Designing a minibinder for Trm112

A phenylalanine in a loop near the target's C-terminus is the landmark of this site, which also takes in a largely nonpolar stretch at the N-terminus. The target is the multifunctional methyltransferase subunit Trm112 from leotiomyceta, and the binder is a helical protein of 63 residues. All structures here are computed, and every verdict on binding is a prediction drawn from them, not a measurement.

Target sequence: MKLLTLNFLTCAVKSCKSTSASFPLHPKDCELVSDTLKSDPKLLFNILPRLDWSALSTTASELGFPGLPPSAPTKEELEANEKLFHDLHTLLLETHISEGSLVCANCGHSYKIKEGIANFLLPNHLV

Starting binder: QVEFLKELAKKFTEEDWETVIKKISKYYPELKKKANFDFENFDESELLAVASILIDVLIKRSQ

At the start, the binder's third helix lies across the target's Phe120, Leu9, Phe8 and Thr5, while its first helix reaches the target's Phe8 and Arg50. Each mutant is compared with the parent sequence, meaning the best design so far. Substitutions are always in the binder.

1. Asp56, in the third helix, only grazes the target's Lys2. Would the Asp56Glu mutant be expected to bind less well than the parent sequence? No, comparable binding is expected, and the parent stays. The longer side chain reaches the target's Met1 and hydrogen-bonds to Thr5 and the Lys2 backbone. Binder Ile59 loses the target's Leu93, however, which may cancel the gain.

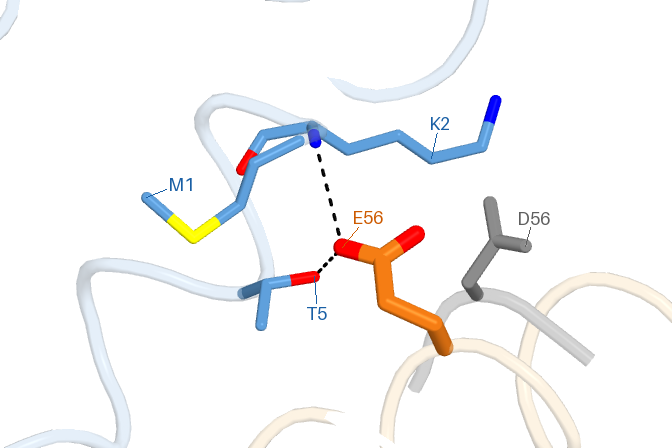
Asp56Glu beside the target's Met1, Lys2 and Thr5, with the old side chain gray, the new one orange and target residues blue. These views use one predicted model apiece and draw its polar contacts as dashes; the discussion ignores those that don't recur across predictions.

2. Lys60, late in the third helix, has no lasting contact with the target. Determine whether Lys60His retains, exceeds or falls short of the parent's predicted binding. It exceeds it and is carried forward. Histidine rests against the target's Lys2 and Leu37, and binder Ser62 gains a hydrogen bond to the target's Asp40. A compact, mostly neutral ring may sit more easily near Lys2 than another positive charge.

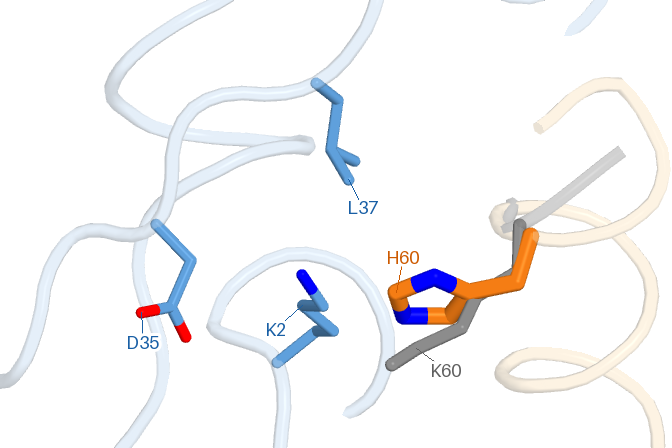
Lys60His with the target's Lys2, Asp35 and Leu37.

3. Ser52, midway along the third helix, touches the target's Phe120. Is the Ser52Thr mutant predicted to bind less well than the parent? No, it is predicted to bind better and is kept. Threonine meets the target's Thr5 instead, while binder Tyr28 trades the target's Leu121 for Phe120. Binder Ser45 loses a hydrogen bond to the target's Leu122 backbone, but the added methyl group may improve the fit enough to compensate.

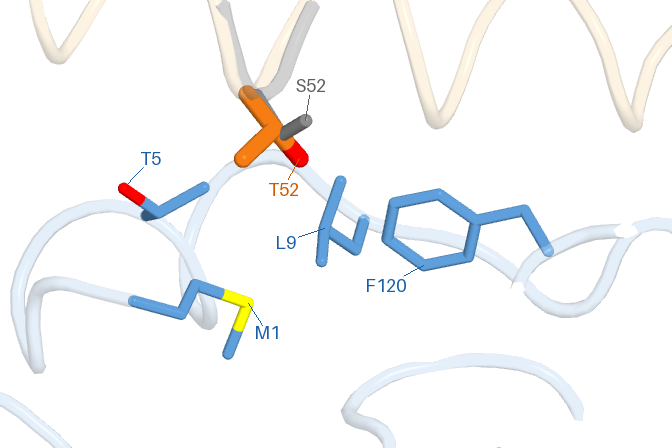
Ser52Thr among the target's Met1, Thr5, Leu9 and Phe120.

4. Ala49, in the third helix, just brushes the target's Phe120. Would Ala49Met be expected to weaken binding? Yes, weaker binding is expected, so alanine stays. Methionine spreads over the target's Ile117, Asn119, Phe120 and Leu121. Meanwhile binder Tyr27 loses Ile117, and binder Tyr28 loses both Phe120 and its hydrogen bond to the target's Ala118 backbone. In this parent, the new side chain seems to displace useful contacts.

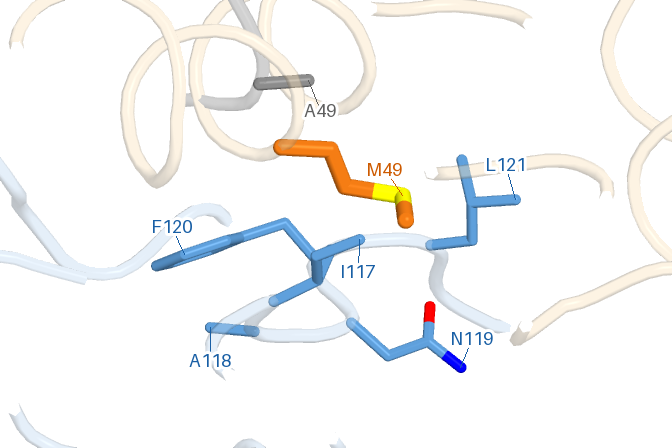
Ala49Met against the target's loop from Ile117 to Leu121.

5. In the third helix, Ser45 hydrogen-bonds to the target's Phe120 backbone and touches Leu122, while Leu48 lies against the target's Leu9, Ala12, Tyr111 and Phe120. Does Ser45Ala with Leu48Asn retain, exceed or fall short of the parent's predicted binding? It exceeds it, and both substitutions are kept. Ala45 makes only glancing contacts, and binder His60 loses the target's Leu37. Asn48 still touches Leu9 and Phe120 and adds a hydrogen bond to the target's Thr10 backbone. A small amide plausibly suits a nonpolar patch edged by exposed backbone, though neither substitution is tested alone.

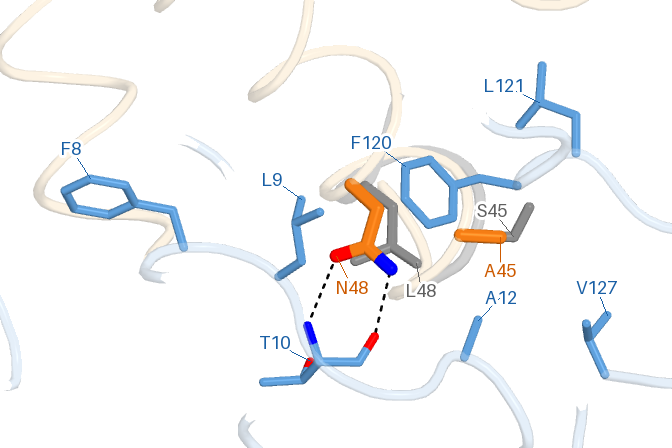
Leu48Asn and Ser45Ala near the target's Leu9, Thr10, Ala12 and Phe120.

6. Asn48 now touches the target's Leu9 and Phe120 and bonds to the Thr10 backbone. Is Asn48Val predicted to bind less well than the parent? Yes, far less well, and it is dropped. The model finds no reliable placement for this binder, so its contacts cannot be interpreted. Valine has no side-chain hydrogen-bonding group and branches close to the helix backbone, and either feature could matter.

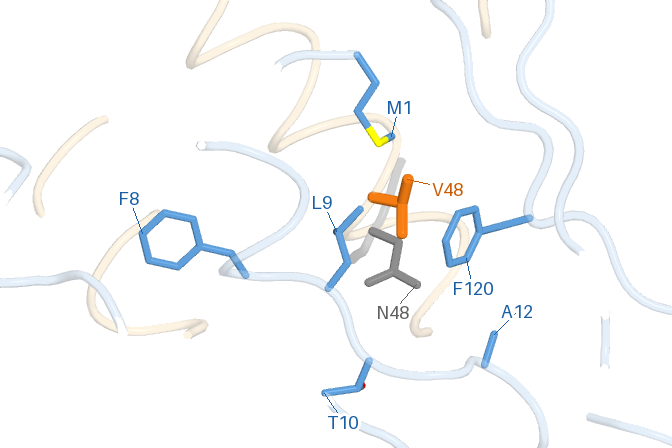
Asn48Val with the target's Phe8, Leu9, Thr10 and Phe120.

7. Leu31, in a loop, makes no steady contact, whereas the terminal Gln63 touches the target's Leu37 and Lys38 and hydrogen-bonds to the Lys38 backbone. Is weaker binding expected from Leu31Tyr with Gln63Ile? Yes, that is the prediction, and the parent stands. Tyr31 bonds to the target's Phe120 backbone and touches Leu121, but Ile63 only skims Asp40, and binder Ile59 loses the target's Leu4. Losses at the binder's tail may outweigh the gain, although the two effects cannot be separated.

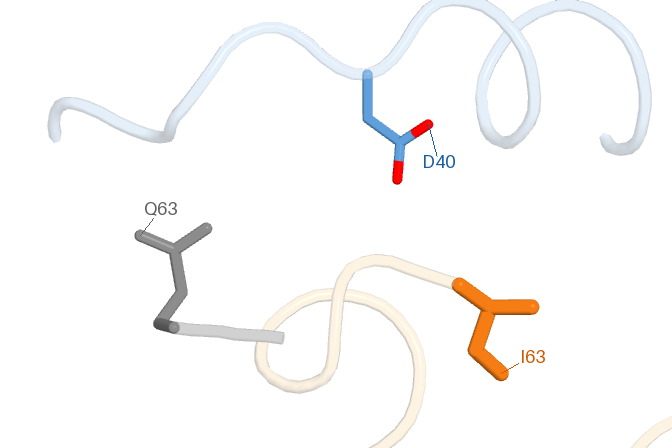
Gln63Ile near the target's Asp40, with the old binder laid onto the new pose.

8. Ala49 lightly touches the target's Phe120 and Leu121 in a parent that now carries Ala45 and Asn48. Determine whether Ala49Met retains, exceeds or falls short of this parent's predicted binding. It exceeds it and is adopted. Methionine settles on Phe120, and the binder's tyrosines keep their contacts, though its Gln1 loses a bond to the target's Phe8 backbone. Only positions 45 and 48 differ from the fourth mutant, so the smaller neighbors probably let methionine fit.

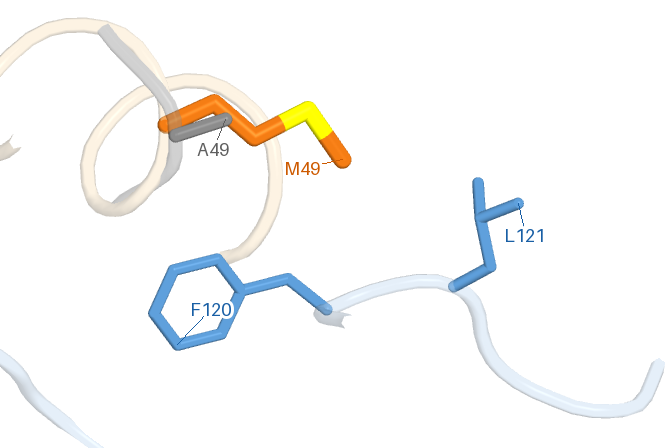
Ala49Met beside the target's Phe120 and Leu121.

9. Ser62, in the binder's tail, hydrogen-bonds to the target's Asp40. Is Ser62Asn predicted to bind less well? No, about as well, and serine stays. Asparagine loses the bond and scarcely reaches Asp40. A hydrogen bond at the edge of an interface competes with water, which may be why this one counts for little.

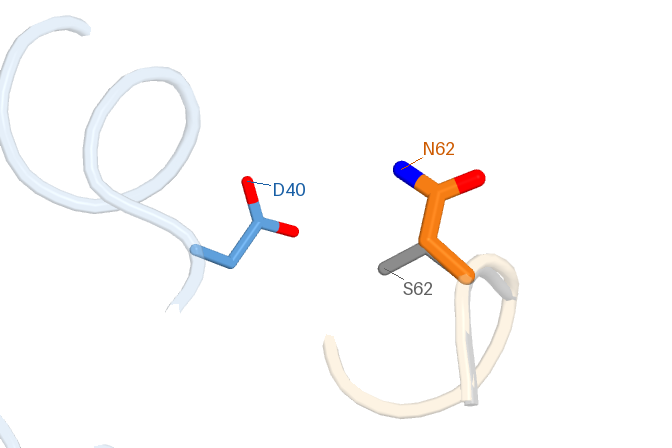
Ser62Asn next to the target's Asp40.

10. Ala35, in a loop, has no steady contact, and Ala51, in the third helix, grazes the target's Phe8. Would Ala35Leu with Ala51Met be expected to bind less well? No, better binding is expected, and both are carried forward. Leu35 still has no steady contact, while Met51 covers the target's Phe8 and Leu9. Binder Gln1 regains its bond to the Phe8 backbone, and binder Glu44 bonds to the target's Thr10. A flexible nonpolar side chain filling this patch is the likelier cause, but Leu35 could help indirectly.

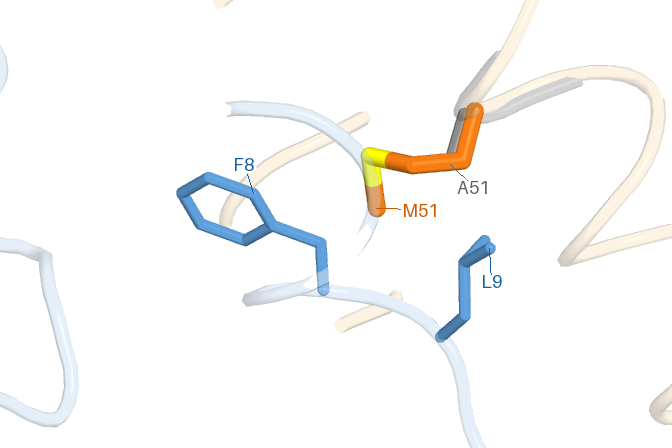
Ala51Met against the target's Phe8 and Leu9.

11. Ala45 touches the target's Phe120, and His60 again touches the target's Leu37. Does restoring the starting residues, through Ala45Ser and His60Lys, retain, exceed or fall short of the parent's predicted binding? It retains it, and the parent is unchanged. Serine recovers its bond to the Phe120 backbone, while lysine finds no steady partner. The effects may offset each other, or both may be small in this setting.

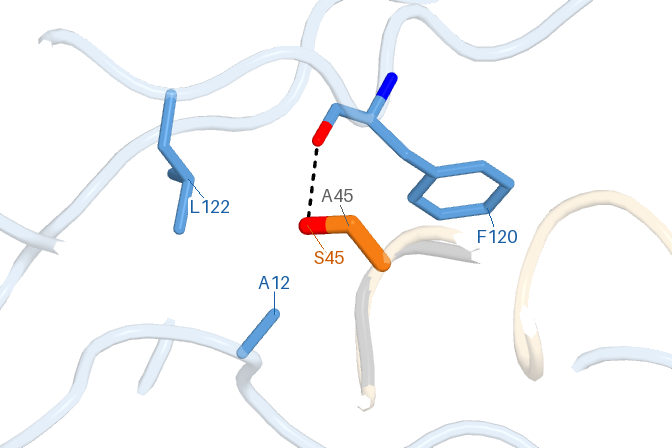
Ala45Ser with the target's Ala12, Phe120 and Leu122.

12. Phe4, in the first helix, nestles against the target's Phe8, Ile47 and Arg50. Is Phe4Glu predicted to bind less well than the parent? Yes, far less well, so phenylalanine stays. Glutamate hardly reaches Phe8, binder Glu7 loses its salt bridge to Arg50, and the contacts of binder Tyr27 and Tyr28 rearrange. Despite the nearby arginine, this spot appears to need a broad nonpolar surface more than a negative charge.

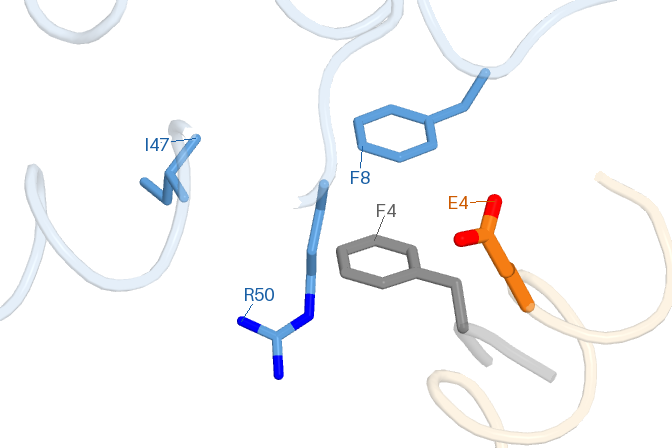
Phe4Glu facing the target's Phe8, Ile47 and Arg50.

13. Glu44, at the start of the third helix, hydrogen-bonds to the target's Thr10 and touches Ala12. Is weaker binding expected from Glu44Ala? No, similar binding is predicted, and glutamate is left in place. Alanine keeps the Ala12 contact and gives up the bond, which therefore seems dispensable.

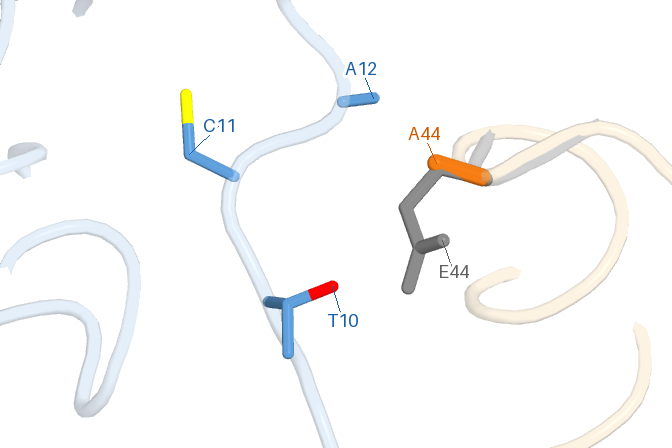
Glu44Ala beside the target's Thr10, Cys11 and Ala12.

14. Asp56 still only grazes the target's Lys2. Determine whether Asp56Tyr retains, exceeds or falls short of the parent's predicted binding. It retains it, so the parent stays. Tyrosine also makes little contact with Lys2, although binder His60 now touches and bonds to that lysine. With aspartate, glutamate and tyrosine faring alike, position 56 appears tolerant.

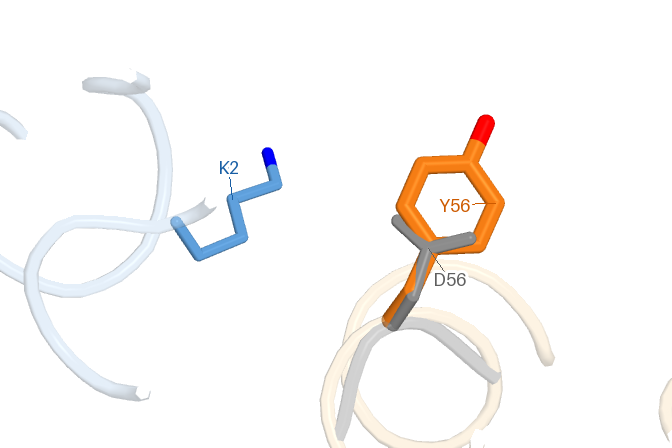
Asp56Tyr near the target's Lys2.

15. Asn48 remains against the target's Leu9 and Phe120, bonded to the Thr10 backbone. Is Asn48Tyr predicted to bind less well? Yes, by a large margin, and it is discarded. Tyrosine touches the same residues and still bonds to Thr10, though no longer to its backbone. The whole binder shifts, its Phe4 losing the target's Ile47 and its Tyr28 losing the bond to the Ala118 backbone. The ring is probably too bulky for this space.

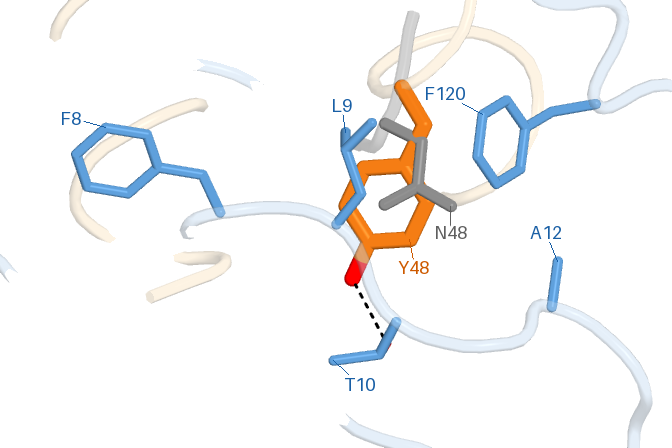
Asn48Tyr among the target's Phe8, Leu9, Thr10, Ala12 and Phe120.

16. Glu30, in a loop, touches the target's Leu121, and Asn48 keeps its place by the target's Leu9, Thr10 and Phe120. Would Glu30Trp with Asn48Trp be expected to weaken binding? Yes, much weaker binding is expected, and neither is kept. Trp30 only skims Leu121. Trp48 preserves asparagine's contacts, even the backbone bond, yet binder Phe4 loses the target's Ile47, and binder Tyr27 moves from the target's Ile117 to Lys114 and Glu115. Crowding at position 48 is again plausible, though Trp30 may share the blame.

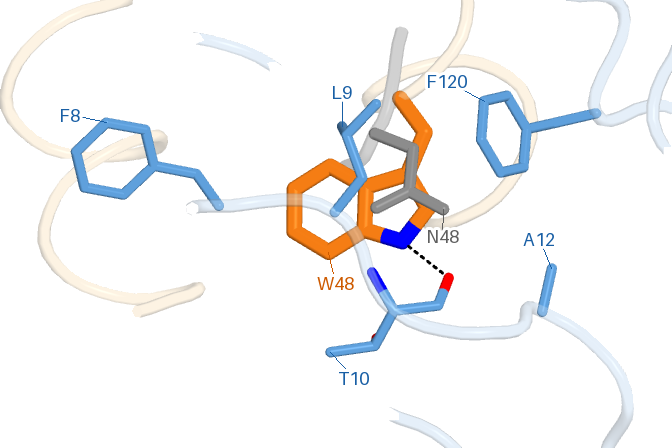
Asn48Trp among the target's Phe8, Leu9, Thr10, Ala12 and Phe120.

17. Tyr27, in the second helix, rests on the target's Ile117, while Gln63 touches the target's Leu37 and Lys38 and bonds to the Lys38 backbone. Does Tyr27Leu with Gln63Leu retain, exceed or fall short of the parent's predicted binding? It falls short, and the parent stands. Leu27 still meets Ile117, but Leu63 keeps only its contact with Lys38. As with Ile63, losing the amide may be costly, but both mutants carry another substitution.

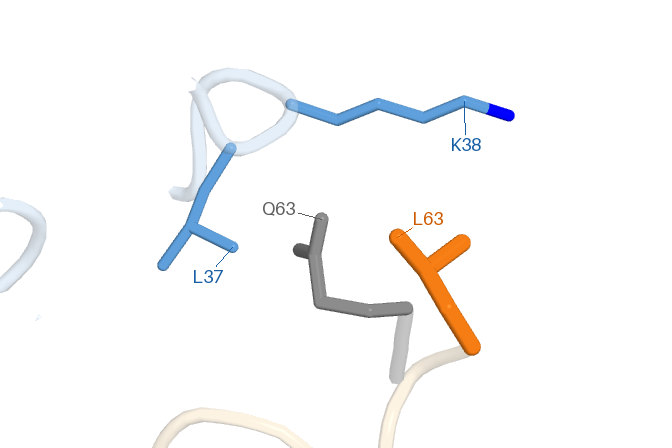
Gln63Leu beside the target's Leu37 and Lys38.

The best design is the tenth mutant, which carries Ala35Leu, Ser45Ala, Leu48Asn, Ala49Met, Ala51Met, Ser52Thr and Lys60His. It is predicted to bind far better than the starting design, and its interface is modelled with confidence.

Final binder: QVEFLKELAKKFTEEDWETVIKKISKYYPELKKKLNFDFENFDEAELNMVMTILIDVLIHRSQ

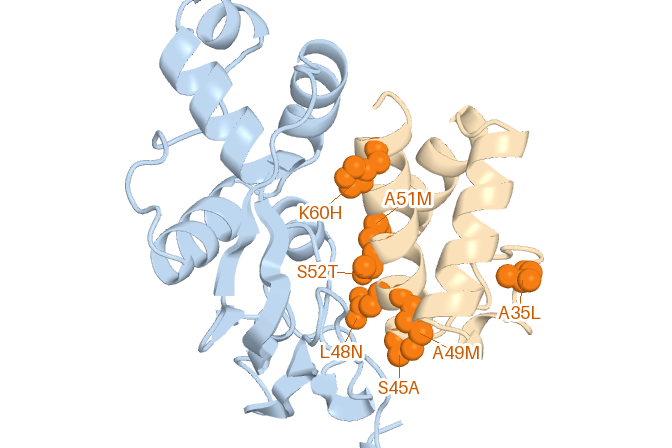
The final complex, with the target pale blue, the binder pale orange and the side chains that differ from the start as orange spheres.

For this target, the predictions favor nonpolar cover over Phe8, Leu9 and Phe120, with well-fitted polar groups for the nearby backbone. Binder position 4 calls for a large nonpolar residue such as phenylalanine against the target's Phe8, Ile47 and Arg50. Position 48 does best with asparagine, which is compact and reaches the target's Thr10 backbone. Methionine is favored at 49, but only after its neighbors become smaller, and probably at 51. Threonine is preferred to serine at 52, although it has no steady contact in the final model.

Around this core, the favored designs keep binder Tyr27 and Tyr28 on the target's Ile117 loop, Ile55 and Ile59 on its N-terminal stretch, and Gln63 at its Lys38 backbone. Binder positions 44, 56 and 62 tolerate the substitutions tried, and the early advantage of His60 is less clear later. The predictions argue against glutamate at 4, valine or large rings at 48 and, less certainly, nonpolar residues at 63. They also disfavor new contacts that come at the cost of the established ones.